A minibinder for peptide chain release factor N(5)-glutamine methyltransferase

The starting design is a helical minibinder of 90 residues that meets its target, peptide chain release factor N(5)-glutamine methyltransferase, through three helices and a loop.

Target: MTREQAIVQLRAAGCVFAEDEADVLAGAAAGPAALSELVGRRCAGEPLEQVVGYADFCGVRVRLRPGVFVPRVRSELLVRVAVAEAGSRPDPLVVDLCCGSGALGLAVRHRLPGVPLHAADLDPVAVACARDNLGGDVHQGDLFDALPGELRGRITVLLANVPYVATRHLPFLPAEARDHEPASALDGGEDGLAVLRAVLAGARTWLAPGGLVLSEITEAQVGAAVAAVDENGLTPAVSTDDDLDARVITARR

Starting design: SRRRREKRKLVYKLFEEWKKEFGLDDEEAELIKRGFGDHSANLFKAKEVLKRIIEHKAEEDGDDSEELIKEIEEKYADPSDFEEFLEKLR

Modelled complex:
Amino acid sequence: MTREQAIVQLRAAGCVFAEDEADVLAGAAAGPAALSELVGRRCAGEPLEQVVGYADFCGVRVRLRPGVFVPRVRSELLVRVAVAEAGSRPDPLVVDLCCGSGALGLAVRHRLPGVPLHAADLDPVAVACARDNLGGDVHQGDLFDALPGELRGRITVLLANVPYVATRHLPFLPAEARDHEPASALDGGEDGLAVLRAVLAGARTWLAPGGLVLSEITEAQVGAAVAAVDENGLTPAVSTDDDLDARVITARR
Amino acid sequence: SRRRREKRKLVYKLFEEWKKEFGLDDEEAELIKRGFGDHSANLFKAKEVLKRIIEHKAEEDGDDSEELIKEIEEKYADPSDFEEFLEKLR
């Protein structure tokens, strides 16, 4: 398969940026037969980043294994807020809970070299992927249960990019998400906030004094997210970036 | 990733036009925005999501969605529409 043939097939399959995607796929392929295979996977609906095995995110290249949640551009707001908070503290300790590929932690560490950082995810495939990117201090388990006990009371920035899609909305997601990303990375329960509430319930025990939880939310979720933060004795705030179409709830101890 | 941001903005611009044209509420608009994401821009898959939302709304309301579905299927049916859309990226 040539580059030109790849463009034709990608466009016929509905790819908006077929030329750019063909270039990315060709760069990952070890010849015309390999390119044909990668184009076939892409046209069948697999996300481009999973097909080529990486995502460019927030100034870093994140290695990606098949079936791992692809980092979203809007999550750059989480990184920006986390870096600002951790960079202002004398002894930061950053935790990336529900880390997926480890993209957020990798991006934070890129901007704050040497920052102490731990990551955790329930999914063993995600954990393996995060170890590809972060190396050590990646833990498998359910939220705080994954973390070494000595981190209790010491976390200055807790990134919790948890699943936040309301369960009733899952069938309406595009096939790339439904078929190629784990439901456990998407489903946030009835109103999309079930996992966030679980994080908030444990947050005071794990955060250092003045420590901060950060989580991505939708505009529709702002009111309920603020209430959930208040109900757990934390101080809520909302950061927005209209250019990214991104909203982050913060919860301060 | 300025290039990814610029591409995402243009896809979101098309998506905002759909929101207005088909009378989507904020939750419905958010579903399509999540579906487009910045990792994958596929107009046929986005049209599929939009059609599923429109059909679901019509079923709940006891309405007929046939004319709107036909309009959605005609949007960018010609491959040259993708080429015109891409020229706006430059």
């Amino acid at each position: 398969m040539t580059r030109e043939q790849a463009i034709v097939q990608l466009r016929a399959a509905g790819c908006v940026f077929a030329e750019d995607e063909a270039d990315v796929l060709a760069g990952a392929a070890a010849g015309p037969a390999a390119l044909s295979e990668l184009v076939g996977r892409r046209c069948a609906g697999e996300p481009l980043e999973q097909v080529v095995g990486y995502a460019d995110f927030c100034g870093v290249r994140v290695r990606l294994r098949p079936g791992v949640f692809v980092p979203r551009v809007r999550s750059e707001l989480l990184v920006r807020v986390a870096v600002a908070e951790a960079g202002s503290r004398p002894d930061p300790l950053v935790v990336d809970l529900c880390c997926g590929s480890g993209a957020l932690g990798l991006a934070v560490r890129h901007r704050l070299p040497g920052v102490p950082l731990h990551a955790a995810d329930l999914d063993p495939v995600a954990v393996a992927c995060a170890r590809d990117n972060l190396g050590g201090d990646v833990h498998q388990g359910d939220l705080f249960d994954a973390l070494p006990g000595e981190l209790r009371g010491r976390i200055t920035v807790l990134l919790a990019n948890v699943p936040y899609v309301a369960t009733r909305h899952l069938p309406f997601l595009p096939a790339e998400a439904r078929d190629h990303e784990p439901a456990s990375a998407l489903d946030g329960g009835e109103d999309g906030l079930a996992v966030l509430r679980a994080v908030l319930a444990g947050a005071r025990t794990w955060l250092a004094p003045g420590g901060l939880v950060l989580s991505e939310i939708t505009e529709a979720q702002v009111g309920a997210a603020v209430a959930a933060v208040d109900e757990n004795g934390l101080t809520p705030a909302v950061s927005t970036d209209d250019d990214l179409d991104a909203r982050v709830i913060t919860a301060r101890r | 990733s300025r290039r990814r941001r610029e591409k995402r903005k243009l896809v979101y611009k098309l998506f905002e036009e759909w929101k207005k044209e088909f009378g989507l509420d904020d939750e419905e608009a958010e579903l399509i925005k999540r579906g487009f994401g910045d990792h994958s821009a596929n107009l046929f898959k986005a049209k599929e999501v939009l059609k599923r939302i429109i059909e679901h709304k019509a079923e709940e309301d006891g309405d007929d969605s046939e004319e709107l579905i036909k309009e959605i299927e005609e949007k960018y049916a010609d491959p040259s529409d993708f080429e015109e859309f891409l020229e706006k990226l430059r």

Binder helix 1 reaches the target's F17, D20 and acidic stretch at 243–245, while helices 2 and 3 lie against target residues 168–174. The loop between them and the start of helix 3 form backbone hydrogen bonds with the target's A13, G14 and V16. All structures and effects on binding here are a prediction model's plausible guesses, not measurements. Each mutant is compared with the template, the best design so far, and edits always name binder residues.

L43→N alters the start of helix 3, where leucine rests against the target's V16 and shares a backbone hydrogen bond with its G14. The edit is predicted to be harmful. Asparagine only grazes V16, and the backbone bonds from binder positions 41 and 43 disappear. A nonpolar side chain probably holds this segment in place.

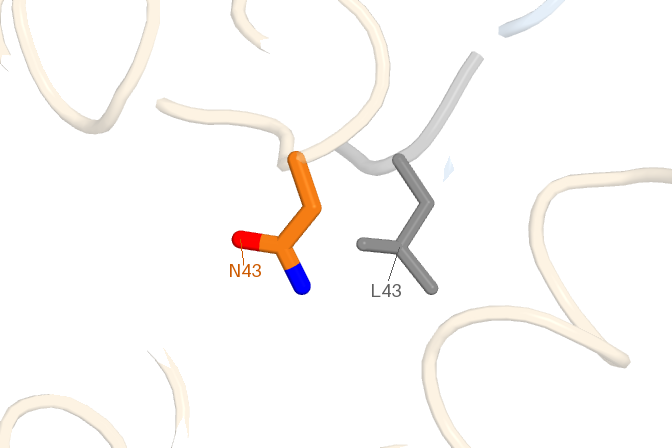
L43→N with the old binder laid onto the new pose, the old side chain gray and the new one orange; target residues, blue in close-ups, are too distant to be drawn here. These views use one predicted model apiece and draw its polar contacts as dashes; only those that persist from model to model count as bonds in the text.

G35→Y puts a ring on a loop glycine that just brushes the target's P174. It is predicted to be harmless, with no clear gain, and the template stays. Tyrosine lies against the target's L173 and P174, so there appears to be room, but added contact need not improve a design.

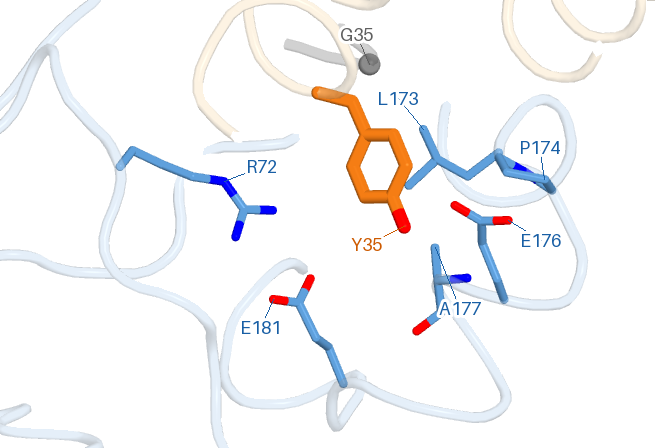
G35→Y with the target's R72, L173, P174, E176, A177 and E181.

N42→Y replaces a loop asparagine that hydrogen bonds to the backbone of the target's A13 and touches its G14. This mutant is inferior by the score. Tyrosine reaches the target's G14, C15 and R42, bonding to the arginine's backbone, but the A13 bond is lost, as is the one from binder L43 to G14. The original bonds seem worth more than the broader contact.

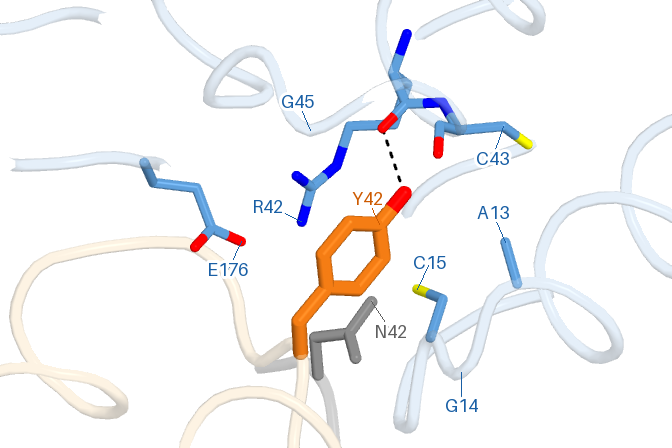
N42→Y with the target's A13, G14, C15, R42 and E176.

N42→H + F82→Y changes the same asparagine along with a helix 5 phenylalanine that has no lasting target contact. The calculation disfavors the pair. Histidine turns to the target's C15 and R42, hydrogen bonding to the latter, while Y82 stays clear of the target. The missing A13 bond is a plausible cause, although the edits cannot be separated.

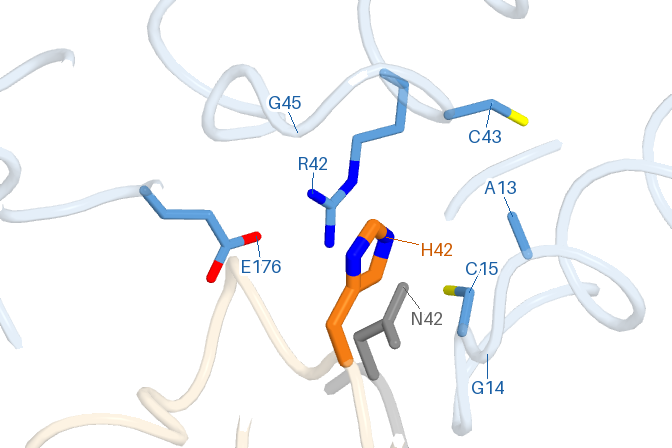
N42→H with the target's A13, G14, C15, R42 and E176.

R34→F + A41→G alters a helix 2 arginine that skims the target's R74, Y164, V165, H169 and L173, and a loop alanine that touches its V16 and F17. The mutant is superior by the score and becomes the template. F34 nestles among the target's V165, L173, P174, A177 and L186, a nonpolar pocket that should suit a ring better than a charge. G41 gives up alanine's packing but keeps its backbone bond to V16. Filling the pocket is an attractive explanation, but neither edit is tested alone.

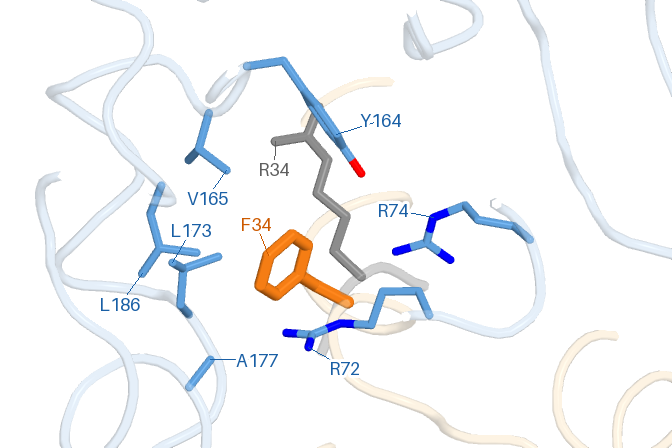
R34→F with the target's R72, R74, Y164, V165, L173, A177 and L186.

R5→K + E27→L changes a helix 1 arginine in faint contact with the target's D243, and a helix 2 glutamate that forms a salt bridge with its R168 and touches its H169 and A220. Together they are predicted to be harmful. K5 makes no persistent contact, and L27 keeps H169 and A220 without the salt bridge. Binder F34 also loses the target's P174 and A177, so a less snug fit in the pocket may be responsible.

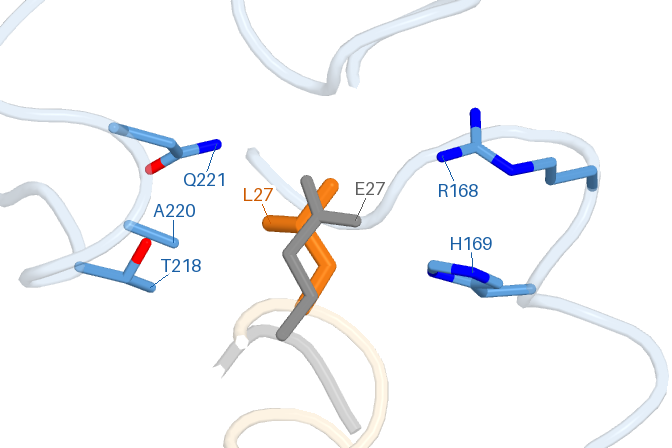
E27→L with the target's R168, H169, T218, A220 and Q221.

N42→Y returns on the template carrying F34 and G41, where the asparagine still holds the target's A13 and G14. It is disfavored by the calculation. The binder shifts, tyrosine makes only glancing contact with the target's R42, and binder F34 loses part of its pocket. The asparagine probably helps set the whole pose.

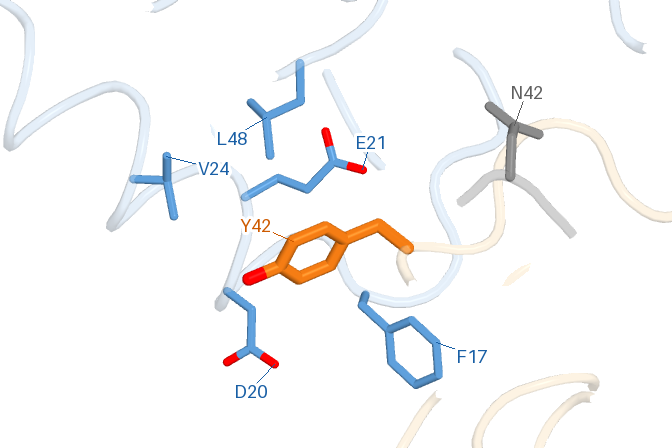
N42→Y, with the old binder laid onto the new pose, beside the target's F17, D20, E21, V24 and L48.

F82→Y, now alone, adds a hydroxyl to a ring that in this template leans on the target's R11 and G14. The edit is predicted to be helpful and is carried forward. Y82 has no consistent target contact, while binder R90 gains one with the target's E19. These contacts do not readily explain the gain.

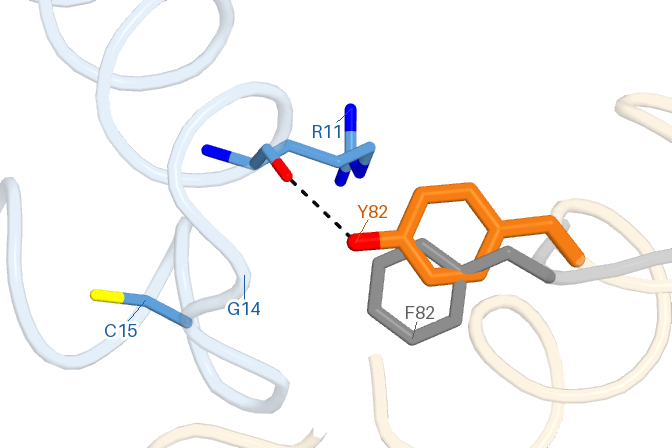
F82→Y with the target's R11, G14 and C15.

H39→N replaces a loop histidine that lies against the target's D20. By the score, the mutant is inferior. Asparagine hydrogen bonds to the target's E49 and to the backbone of its P71 and V73, but binder E30 loses a salt bridge to target R74, and binder F34 a backbone bond to target R72. The new bonds may come at the expense of seating helix 2.

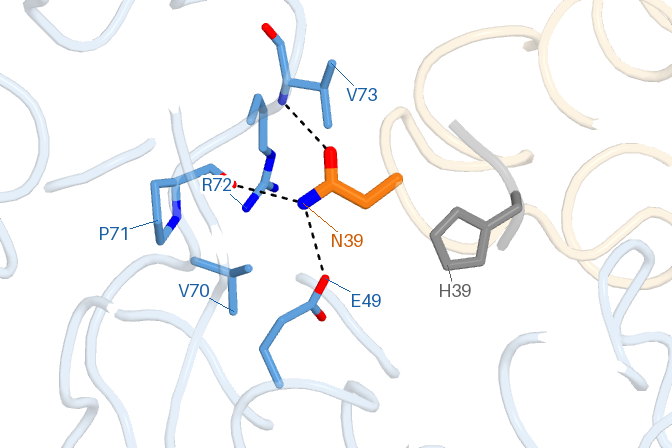
H39→N, with the old binder laid onto the new pose, beside the target's E49, V70, P71, R72 and V73.

R90→L changes the binder's C-terminal arginine, which forms a salt bridge with the target's E19 while lying near its like-charged R11. The edit is predicted to be very harmful. Leucine finds no stable partner, and binder L89 loses the target's V16. The charge may help tether this end of the chain.

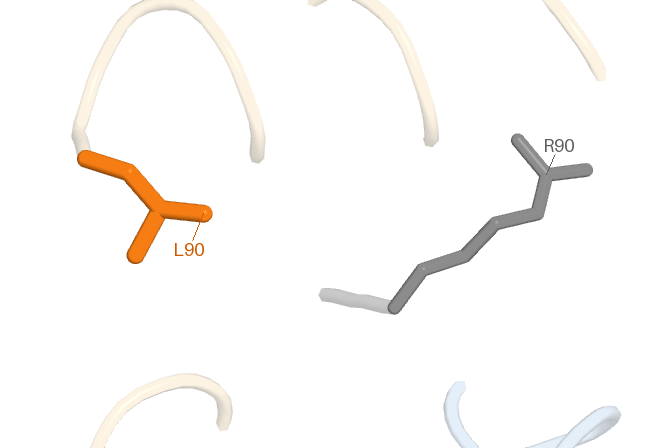
R90→L with the old binder laid onto the new pose and no target residue near enough to be drawn.

D38→N removes the charge from a loop aspartate touching the target's V73. The calculation disfavors it. Asparagine keeps that contact, though binder S40 loses the target's E21. The negative charge may suit the nearby target R72 and R74, but the contacts leave the cause unclear.

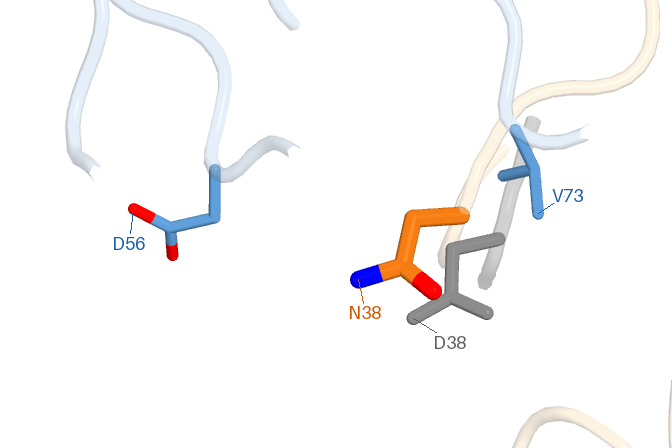
D38→N with the target's D56 and V73.

S40→I enlarges a loop serine that fits against the target's E21 and L48 and hydrogen bonds to its E49. This mutant is far inferior by the score. Isoleucine makes only faint contacts, and helix 1 loses its salt bridge to the target's D20 and a contact with its F17. A branched, nonpolar group probably fits poorly in this tight, charged spot.

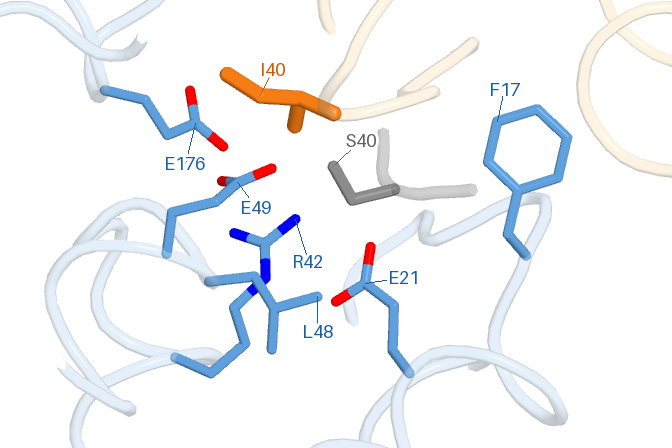
S40→I with the target's F17, E21, R42, L48, E49 and E176.

L31→V + N42→M shortens a helix 2 leucine resting on the target's H169 and replaces the asparagine bonded to its A13. The combination is predicted to be harmful. V31 touches the target's H169, F172 and L173, and M42 its G14, R42 and E176, but the A13 bond goes and binder F34 loses some packing. This fits the other substitutions at position 42, though valine may share the blame.

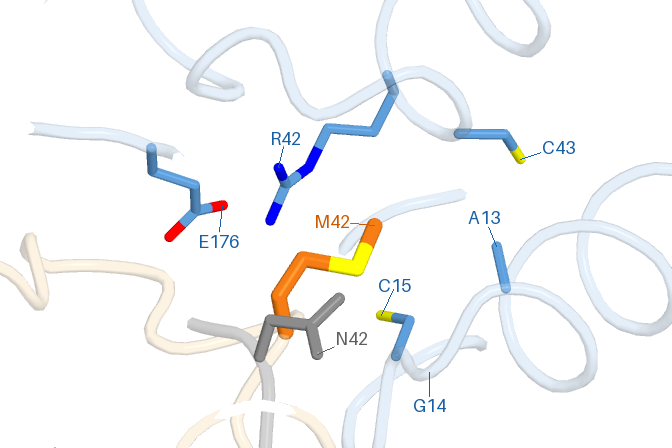
N42→M with the target's A13, G14, C15, R42 and E176.

E27→A trims the glutamate that pairs with the target's R168 and touches its H169 and A220. The calculation favors this mutant, which becomes the template. Alanine only brushes H169 and A220, while binder F36 gains the target's F17 and binder S40 loses its bond to target E49. The salt bridge appears dispensable. A small residue may let helix 2 settle better than glutamate or leucine does.

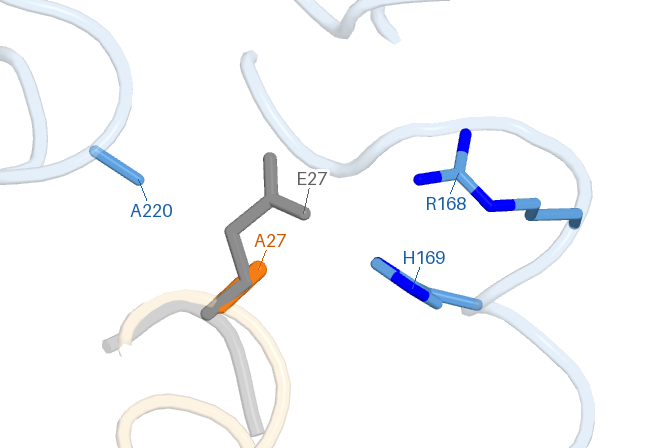
E27→A with the target's R168, H169 and A220.

The best design overall carries E27→A + R34→F + A41→G + F82→Y. It is far superior to the start by the score, and its interface is predicted with confidence.

Final design: SRRRREKRKLVYKLFEEWKKEFGLDDAEAELIKFGFGDHSGNLFKAKEVLKRIIEHKAEEDGDDSEELIKEIEEKYADPSDYEEFLEKLR

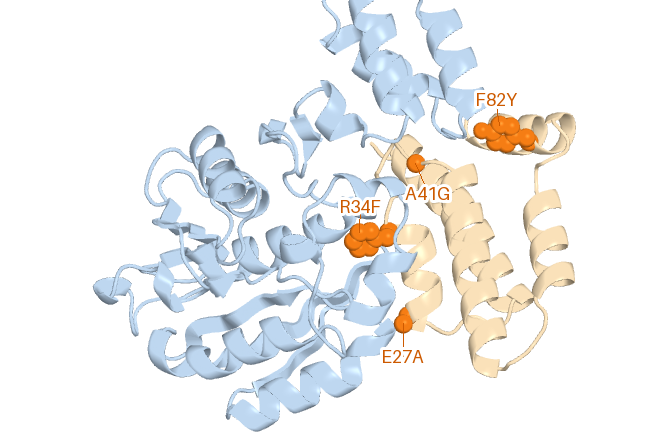
The final complex, with the target pale blue, the binder pale orange and the side chains that differ from the start as orange spheres.

Against this target, the predictions favor a binder whose residues 41–43 hydrogen bond to the backbone of the target's A13, G14 and V16, with a small polar residue at 40, asparagine at 42 and nonpolar leucine at 43. They favor phenylalanine at 34, tested only with glycine at 41, in the pocket around the target's L173 and L186. Binder helix 3 covers the target's F172 and P174, while binder K7, K9, E30 and K33 pair with the target's D20, D243, R74 and D245.

The calculation also prefers alanine at binder position 27 and tyrosine at 82, and keeping D38, H39 and R90, although R90 shows no steady contact in the final model. The changes to avoid are bulk at 40 or 42, asparagine at 38, 39 or 43, leucine at 90, and new contacts gained at the cost of the backbone bonds or the fit of F34.